# Mutations in a minibinder against the Leucobacter UPF0102 protein FB468_0981

Target, UPF0102 protein FB468_0981: MNDALHTPNTAAPAAPAVPAVPAAPAAPAAPSGGSHNQRLGSLGERIAERQLVATGLSTLERNWRCRYGELDLIMKDGDTFVAVEVKTRSGTGYGSPLEAITPRKAARLRRLLLEWSTVTGNRARPLRVDAVGVTFGSPGGAPQVTHLRAVA

Starting binder, 68 residues: EEEEEEDEPDSEENKEAKMALIEKIMRLRARSGGSSSKEQVEAFYQFLQTLTYEELQLMYEVYQEMLQ

The two are predicted to dock like this:
């Protein structure tokens, strides 16, 4: 996707007197010493989040945990709450990172999102699970981002 | 009316450190021979500028490990 002049973002230059930099929530000190895979996963989640915000979603939670599990991202798309599962891969291996998202996994993620909506008082809103794959194919290359909507 | 003396001690220094890190990442891109158009290279550069210093450090470490 490198067509030069057209873009769905033709509105991008119009009025940014102040670039909208969302105030990042105060992140706890990153668990340094994390393994390569942990660091790669965290970076993929940040890339996925920024990509989805650019398409109009807004972030509600990062790394939300309860006693039954955790969700990578919880976002809002209009009136719908969206749990976003992010899978990240580096290298030129075959296969999509999203192949790890089975229907059983997606259903589990939806139950976790329902738990979140209950404990935060956001009941009776539509719920959705999306998956995002982030692939770092070569060092210094742009990551490839694939977004599958409504996998549950 | 107190004032003066406050420099934002980490504002300008953080920007310089951030730009240096972005340049390191772009050099890794050039070394690795990733195939991208000029528009993709420029878009990637602009994307890196939206990241925080901490995020850039993480990206640089990931790319360095991929080279090993």
């Amino acid at each position: 996707m490198n067509d030069a002049l057209h873009t769905p973002n033709t509105a991008a230059p119009a009025a940014p007197a102040v670039p909208a930099v969302p105030a990042a929530p105060a992140a706890p000190a990153a668990p340094s010493g994390g393994s390569h895979n942990q660091r790669l996963g965290s970076l993929g989640e940040r890339i996925a989040e920024r990509q989805l915000v650019a398409t109009g979603l807004s972030t509600l939670e990062r790394n939300w945990r309860c006693r039954y599990g955790e969700l990578d991202l919880i976002m809002k798309d209009g009136d719908t709450f969206v749990a976003v599962e992010v899978k990240t891969r580096s290298g030129t291996g075959y296969g999509s990172p999203l192949e790890a998202i089975t229907p059983r996994k997606a259903a589990r993620l939806r139950r976790l999102l329902l738990e979140w909506s209950t404990v935060t008082g956001n009941r009776a809103r539509p719920l959705r699970v999306d998956a995002v794959g982030v692939t770092f194919g070569s060092p210094g290359g742009a990551p490839q981002v694939t977004h599958l909507r409504a996998v549950a | 009316e107190e004032e003066e003396e406050e420099d934002e001690p980490d504002s300008e220094e953080n920007k310089e450190a951030k730009m240096a890190l972005i340049e390191k990442i772009m050099r890794l891109r050039a070394r690795s021979g990733g195939s991208s158009s000029k528009e993709q290279v420029e878009a990637f550069y602009q994307f890196l500028q939206t990241l925080t210093y901490e995020e850039l450090q993480l990206m640089y470490e990931v790319y360095q490990e991929m080279l090993q």

The site had two parts. A target helix presented His36, Arg39, Arg46 and Arg50 around the hydrophobic Leu40, Leu43 and Ile47. Nearby, Phe136 led from a strand into a loop rich in glycine and proline, Gly137 to Pro143. The binder's third helix spanned both parts, with further contacts from its first and second helices.

All structures and effects on binding described here came from computational prediction, not laboratory measurement. Each trial was made on, and compared with, the best design so far, called the baseline.

## Trial 1: Leu28→Ala

Leu28, in the binder's first helix, only grazed target Pro139. With alanine there, the binder was predicted to bind less strongly. It could no longer be placed reliably on the target. So marginal a contact hardly explained this, and the leucine may instead have supported the binder's own fold.

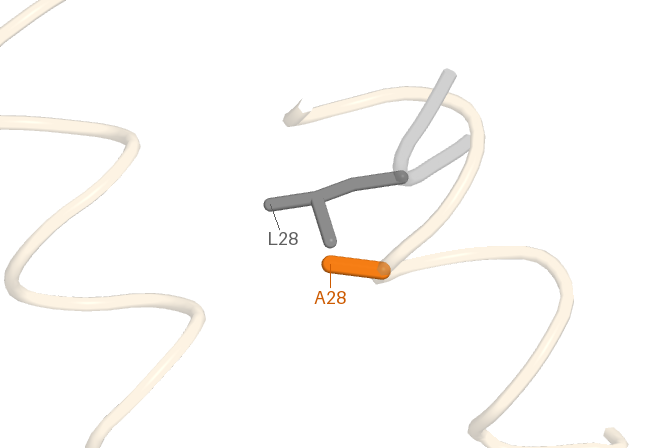
Leu28→Ala, with the old side chain gray and the new one orange; target residues, blue in the close-ups, are here too distant to be drawn. The close-ups each come from a single predicted structure, whose polar contacts are dashed; the description keeps to bonds found in a majority of the models.

## Trial 2: Ser37→Gly

Ser37 lay in a binder loop and had no steady target contact. Glycine left predicted binding level with the baseline. It made no lasting contact either, suggesting that the serine hydroxyl was dispensable.

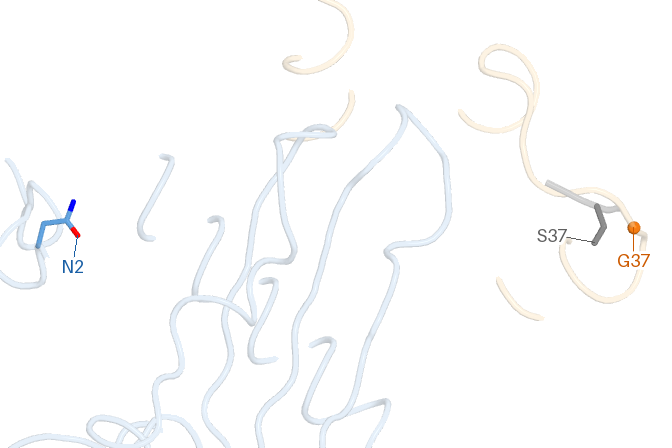
Ser37→Gly, with target Asn2.

## Trial 3: Phe44→Ser

Phe44, in the binder's second helix, rested against target Gly140 and Ala142. Introducing serine gave steady binding in the prediction. Ser44 formed a hydrogen bond to the backbone of Gly140, while binder Met59 gained contact with target Phe136 and binder Met66 lost target Ser138. Glycine leaves its backbone accessible, so a polar bond may have compensated for the lost ring.

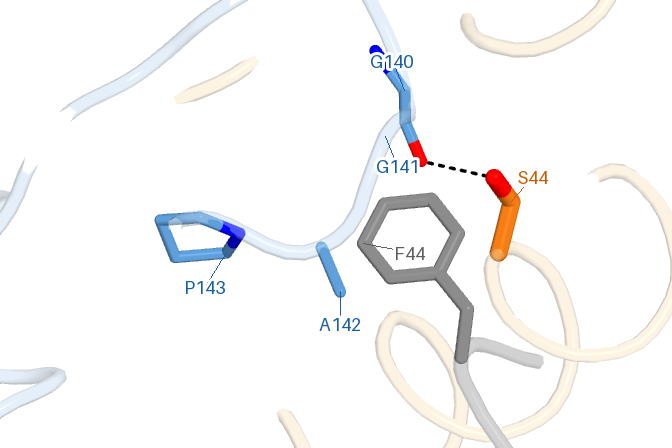
Phe44→Ser, with target Gly140 through Pro143.

## Trial 4: Gly34→Met and Ser37→Gln

Neither Gly34 nor Ser37, both binder loop residues, touched the target consistently. Changed to methionine and glutamine, they gave a binder predicted to bind more strongly, which became the baseline. Met34 lay against target Gly140 and Gly141, whereas Gln37 found no steady partner. Added packing on the target loop was the likelier cause, although neither mutation was tested alone.

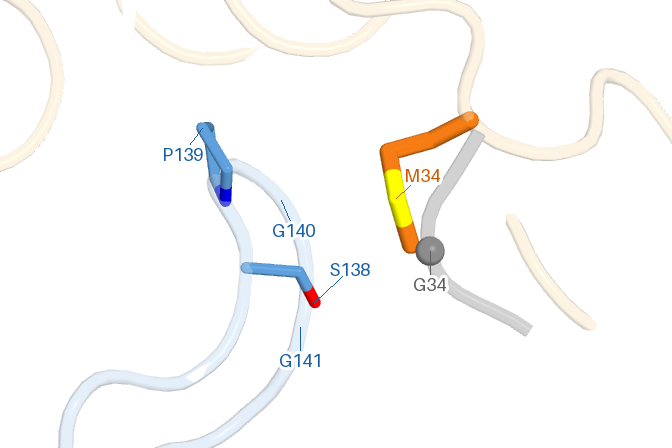
Gly34→Met, with target Ser138 through Gly141.

## Trial 5: Leu67→Thr

Leu67, near the end of the binder's third helix, touched target Pro139. With threonine, computed binding was flat against the baseline. Thr67 still reached the proline, so a smaller side chain apparently sufficed, even though binder Met66 lost a contact with target Ser90.

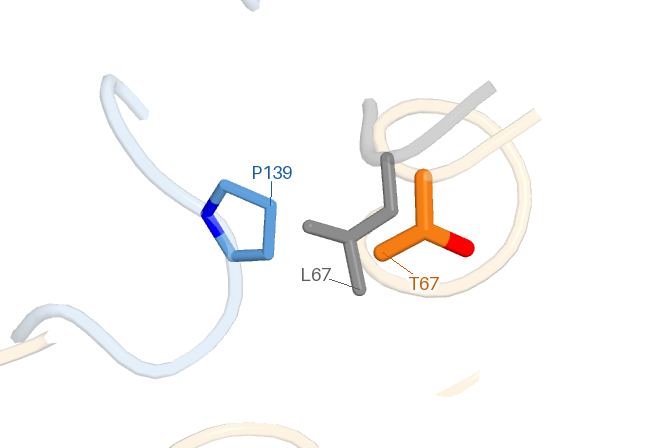
Leu67→Thr, with target Pro139 and the old binder laid onto the new pose.

## Trial 6: Glu55→Lys and Leu67→Tyr

In the binder's third helix, Glu55 formed salt bridges with target Arg46 and Arg50, while Leu67 met target Pro139. Introducing lysine and tyrosine, respectively, gave far looser predicted binding. No dependable arrangement of the complex emerged. Repulsion between lysine and the arginines was a plausible cause, but the bulky tyrosine could also have contributed.

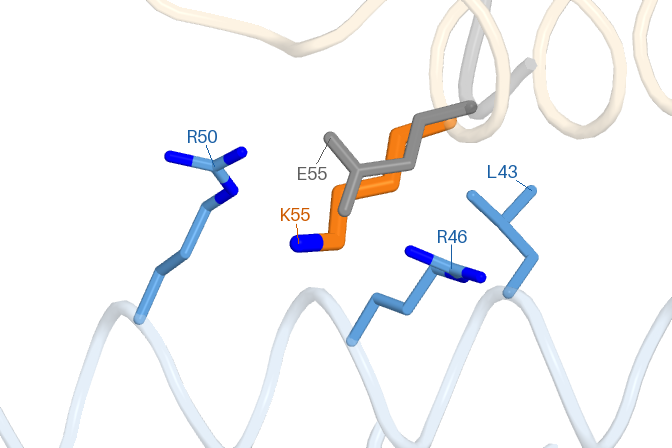
Glu55→Lys laid onto the earlier pose, with target Leu43, Arg46 and Arg50.

## Trial 7: Met34→Val

Binder Met34 covered target Gly140 and Gly141. With valine in this loop position, the binder was expected to bind about as strongly. Val34 kept only the Gly141 contact, and binder Met66 lost target Ser90. A compact hydrophobic group seemed sufficient, but methionine stayed in the baseline.

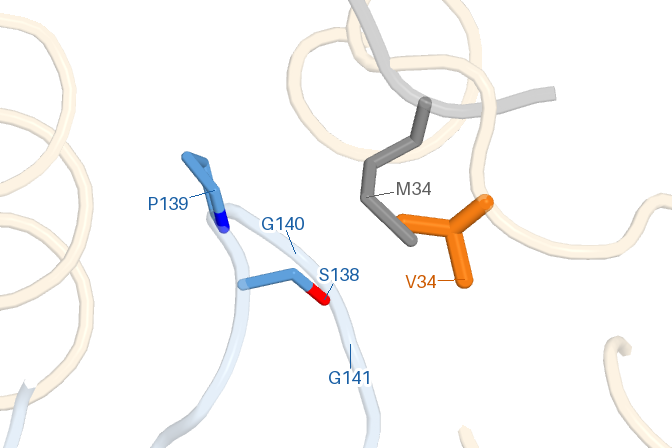
Met34→Val, with target Ser138 through Gly141.

## Trial 8: Phe44→Leu

In this baseline, binder Phe44 lay against target Gly140 and Gly141. Leucine brought predicted binding down. The binder's placement became uncertain, leaving no contacts to interpret. Since serine had been tolerated in the starting design, size alone was an unlikely explanation. Leucine perhaps failed because it offered the target backbone neither a flat ring nor a side-chain hydrogen bond.

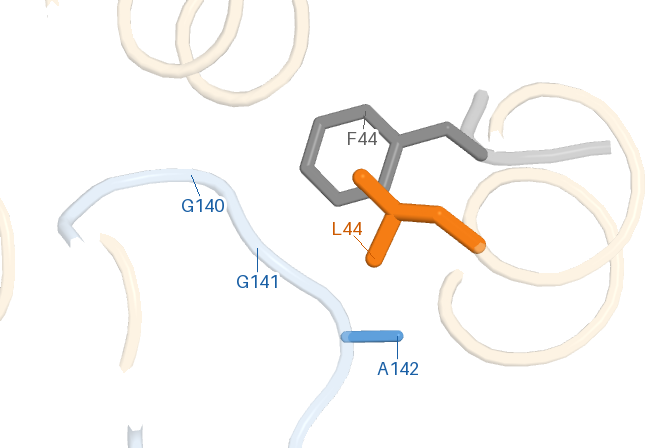
Phe44→Leu, with target Gly140, Gly141 and Ala142.

## Trial 9: Met59→Ala

Met59, in the binder's third helix, brushed target Leu43, Ile47 and Phe136. Introducing alanine gave tighter modelled binding, and the mutation was carried forward. Ala59 only lightly touched Leu43, and the binder shifted. Its Glu61 gained packing against target Arg39, while its Arg29, Ser32 and Tyr63 gave up packing on the target loop. Removing a long side chain that made little contact may have let the helix settle more favorably.

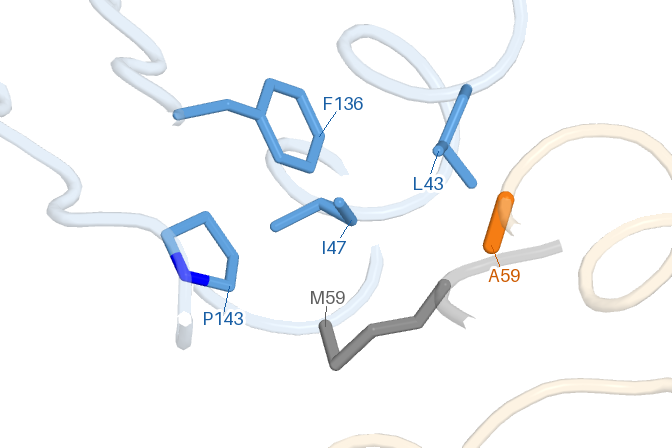
Met59→Ala, with target Leu43, Ile47, Phe136 and Pro143.

## Trial 10: Glu55→Asp

Binder Glu55 lay against target Arg46 and paired its charge with both Arg46 and Arg50. With aspartate there, the binder was predicted to bind far more strongly, and it became the baseline. The pose shifted again, and Asp55 kept the packing and salt bridge with Arg46 but lost the bridge to Arg50. The contacts alone did not explain the gain. Possibly the shorter, less flexible acid allowed a better fit between the helices.

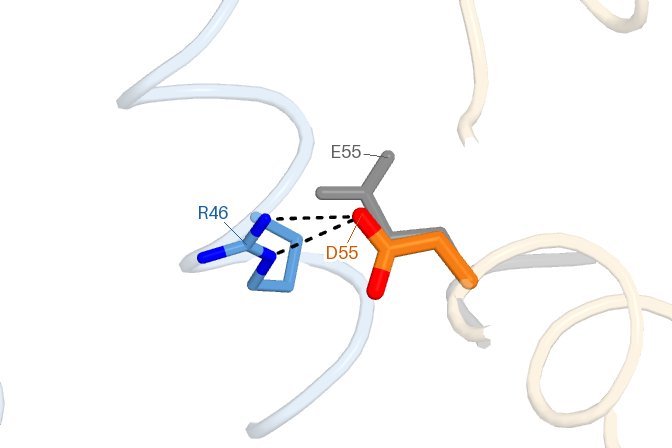
Glu55→Asp, with target Arg46 and the old binder laid onto the new pose.

## Trial 11: Gln57→Lys

Gln57 belonged to the binder's third helix but had no regular target partner. Lysine left computed binding flat. It too made no steady contact, which probably explained why a positive charge was tolerated despite the arginine-rich site.

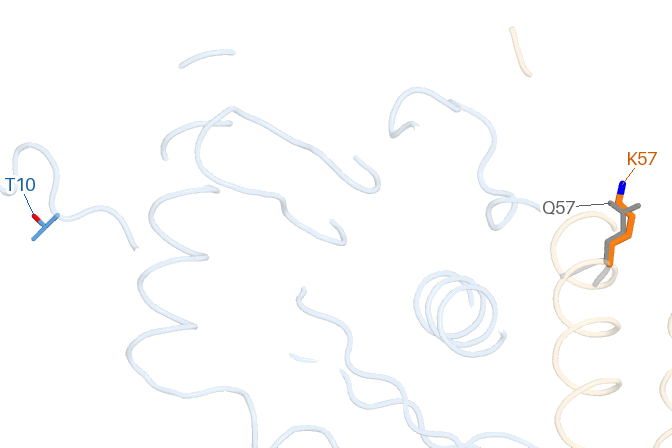
Gln57→Lys, with target Thr10.

## Trial 12: Arg31→Glu

Arg31, in the binder's first helix, made no persistent contact with the target. When glutamate was introduced, predicted binding held steady. Glu31 was equally unengaged, so the charge reversal apparently fell outside the interface.

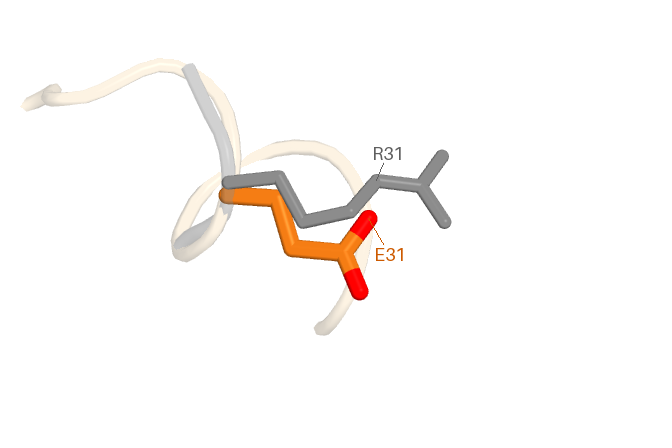
Arg31→Glu, with no target residue near enough to be drawn.

## Trial 13: Glu61→Arg

Glu61, in the binder's third helix, leaned on target Arg39 and formed a salt bridge with it. With arginine instead, the binder was predicted to bind about as strongly. Arg61 kept the packing, although it brought like charges close together. The salt bridge therefore seemed to contribute little, perhaps because water screened the charges there.

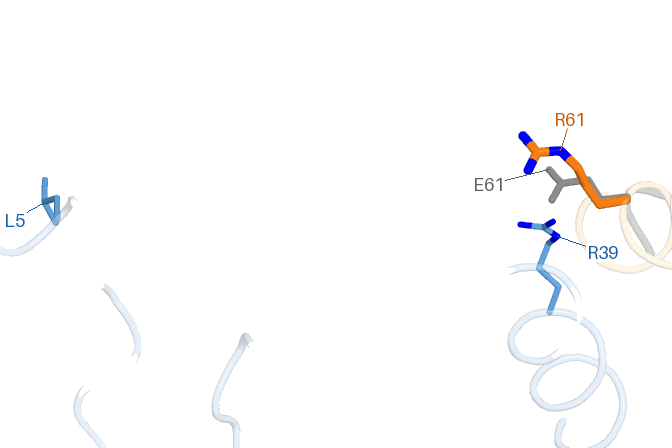
Glu61→Arg, with target Leu5 and Arg39.

## Trial 14: Glu6→Val

Glu6 sat in the binder's acidic N-terminal loop, without a stable target contact. With valine, modelled binding stayed level with the baseline. The pose shifted, but Val6 found no lasting partner, suggesting that the position contributed little to recognition.

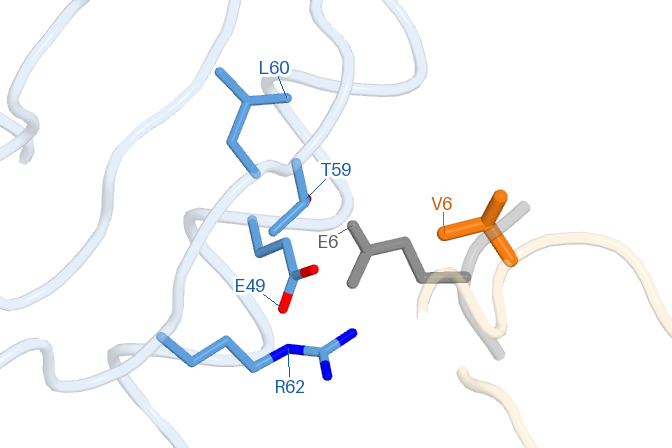
Glu6→Val, with target Glu49, Thr59, Leu60 and Arg62.

## Trial 15: Leu58→Phe

Leu58, in the binder's third helix, nestled against target Arg39, Ser42 and Leu43. Introducing phenylalanine gave far looser predicted binding. The ring kept those neighbors and added Arg46, but the binder moved. Its Met34, Gln40 and Phe44 lost contacts with target Gly141, Gly140 and Ala142, respectively, while its Arg29 and Phe44 gained Gly140 and its Leu67 gained Pro139. The larger side chain probably levered the binder out of a better fit.

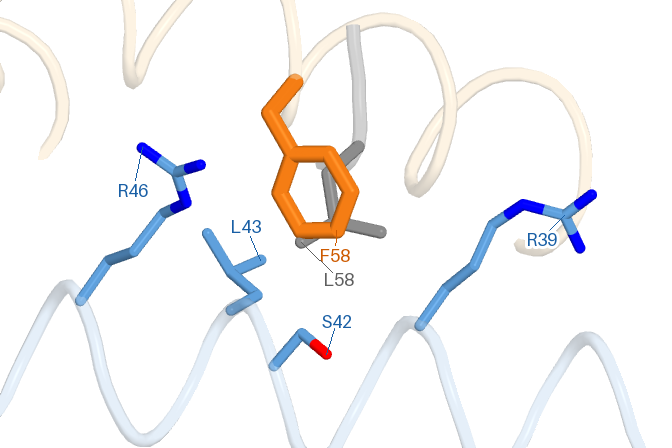
Leu58→Phe, with target Arg39, Ser42, Leu43 and Arg46.

## Trial 16: Phe47→Leu and Val62→Gly

Phe47, in the binder's second helix, bridged target Ile47, Ala142 and Pro143. Val62, in the third, contacted target Arg39, Leu40 and Leu43. With leucine and glycine in their places, the binder was predicted to bind far less strongly. No reliable pose was found. Both mutations removed hydrophobic surface, and glycine may also have destabilized the helix, but their effects could not be separated.

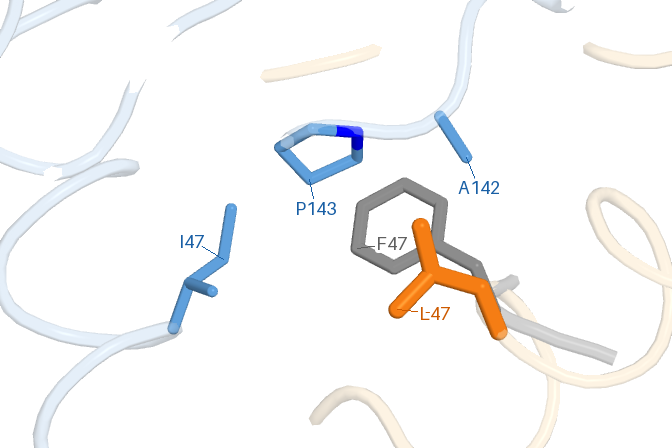
Phe47→Leu laid onto the earlier pose, with target Ile47, Ala142 and Pro143.

## Trial 17: Glu6→Asp

Glu6, in the binder's N-terminal loop, still lacked a steady target partner. Aspartate left predicted binding flat. Like valine before it, it formed no consistent contact, so neither length nor charge appeared important here.

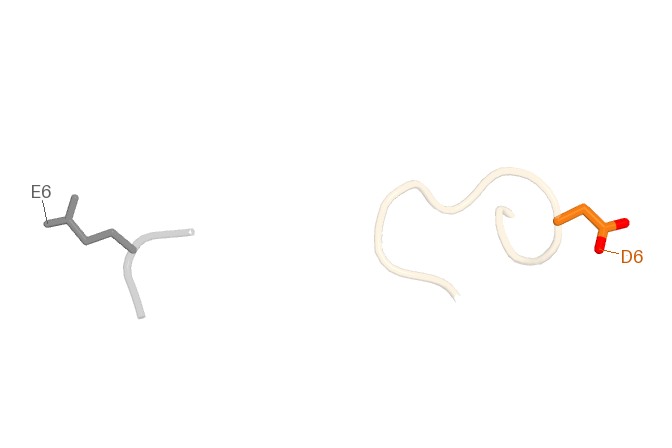
Glu6→Asp, with the old binder laid onto the new pose and no target residue near enough to be drawn.

## The final design and what the target favored

The best design was the baseline from trial 10: EEEEEEDEPDSEENKEAKMALIEKIMRLRARSGMSSQKEQVEAFYQFLQTLTYEDLQLAYEVYQEMLQ

It carried Gly34→Met, Ser37→Gln, Glu55→Asp and Met59→Ala. Its predicted binding was far better than that of the starting design, and its interface was modelled with confidence.

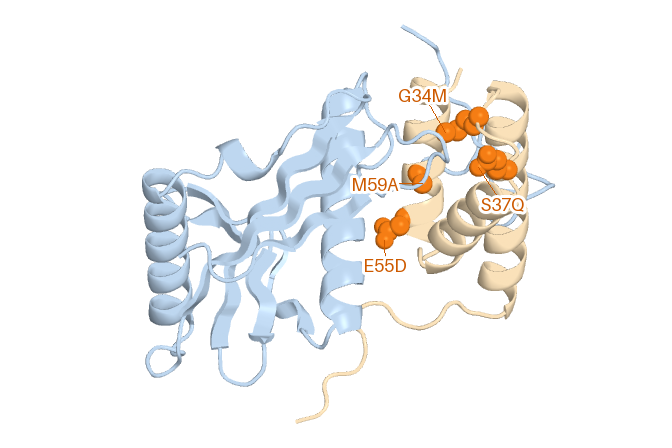
The final complex, with the target pale blue, the binder pale orange and side chains that differ from the start as orange spheres.

Against the target helix, the predictions favored compact binder side chains: a short acid at 55 paired with target Arg46, and leucine at 58 and alanine at 59 against target Leu43. Binder Val62 extended this hydrophobic patch, and binder Phe47 linked the two parts of the site, though these were tested only together. Binder Tyr63 and Met66 covered target Phe136, and binder Glu65 engaged target His36 and Arg39, but these positions were never varied.

Against the target loop, the predictions favored a hydrophobic residue at binder position 34, methionine or valine, in designs that also carried Gln37. Position 44 accepted either a flat ring or, in the starting design, a hydrogen-bonding serine.

The changes to avoid, as modelled, were phenylalanine at 58, leucine at 44, alanine at 28, joint trimming of 47 and 62, and lysine at 55 combined with tyrosine at 67. Charge changes at 6, 31, 57 and 61 made little difference. Overall, the predictions appeared to favor a close fit and a well-placed acid over added bulk on the third helix or greater net negative charge.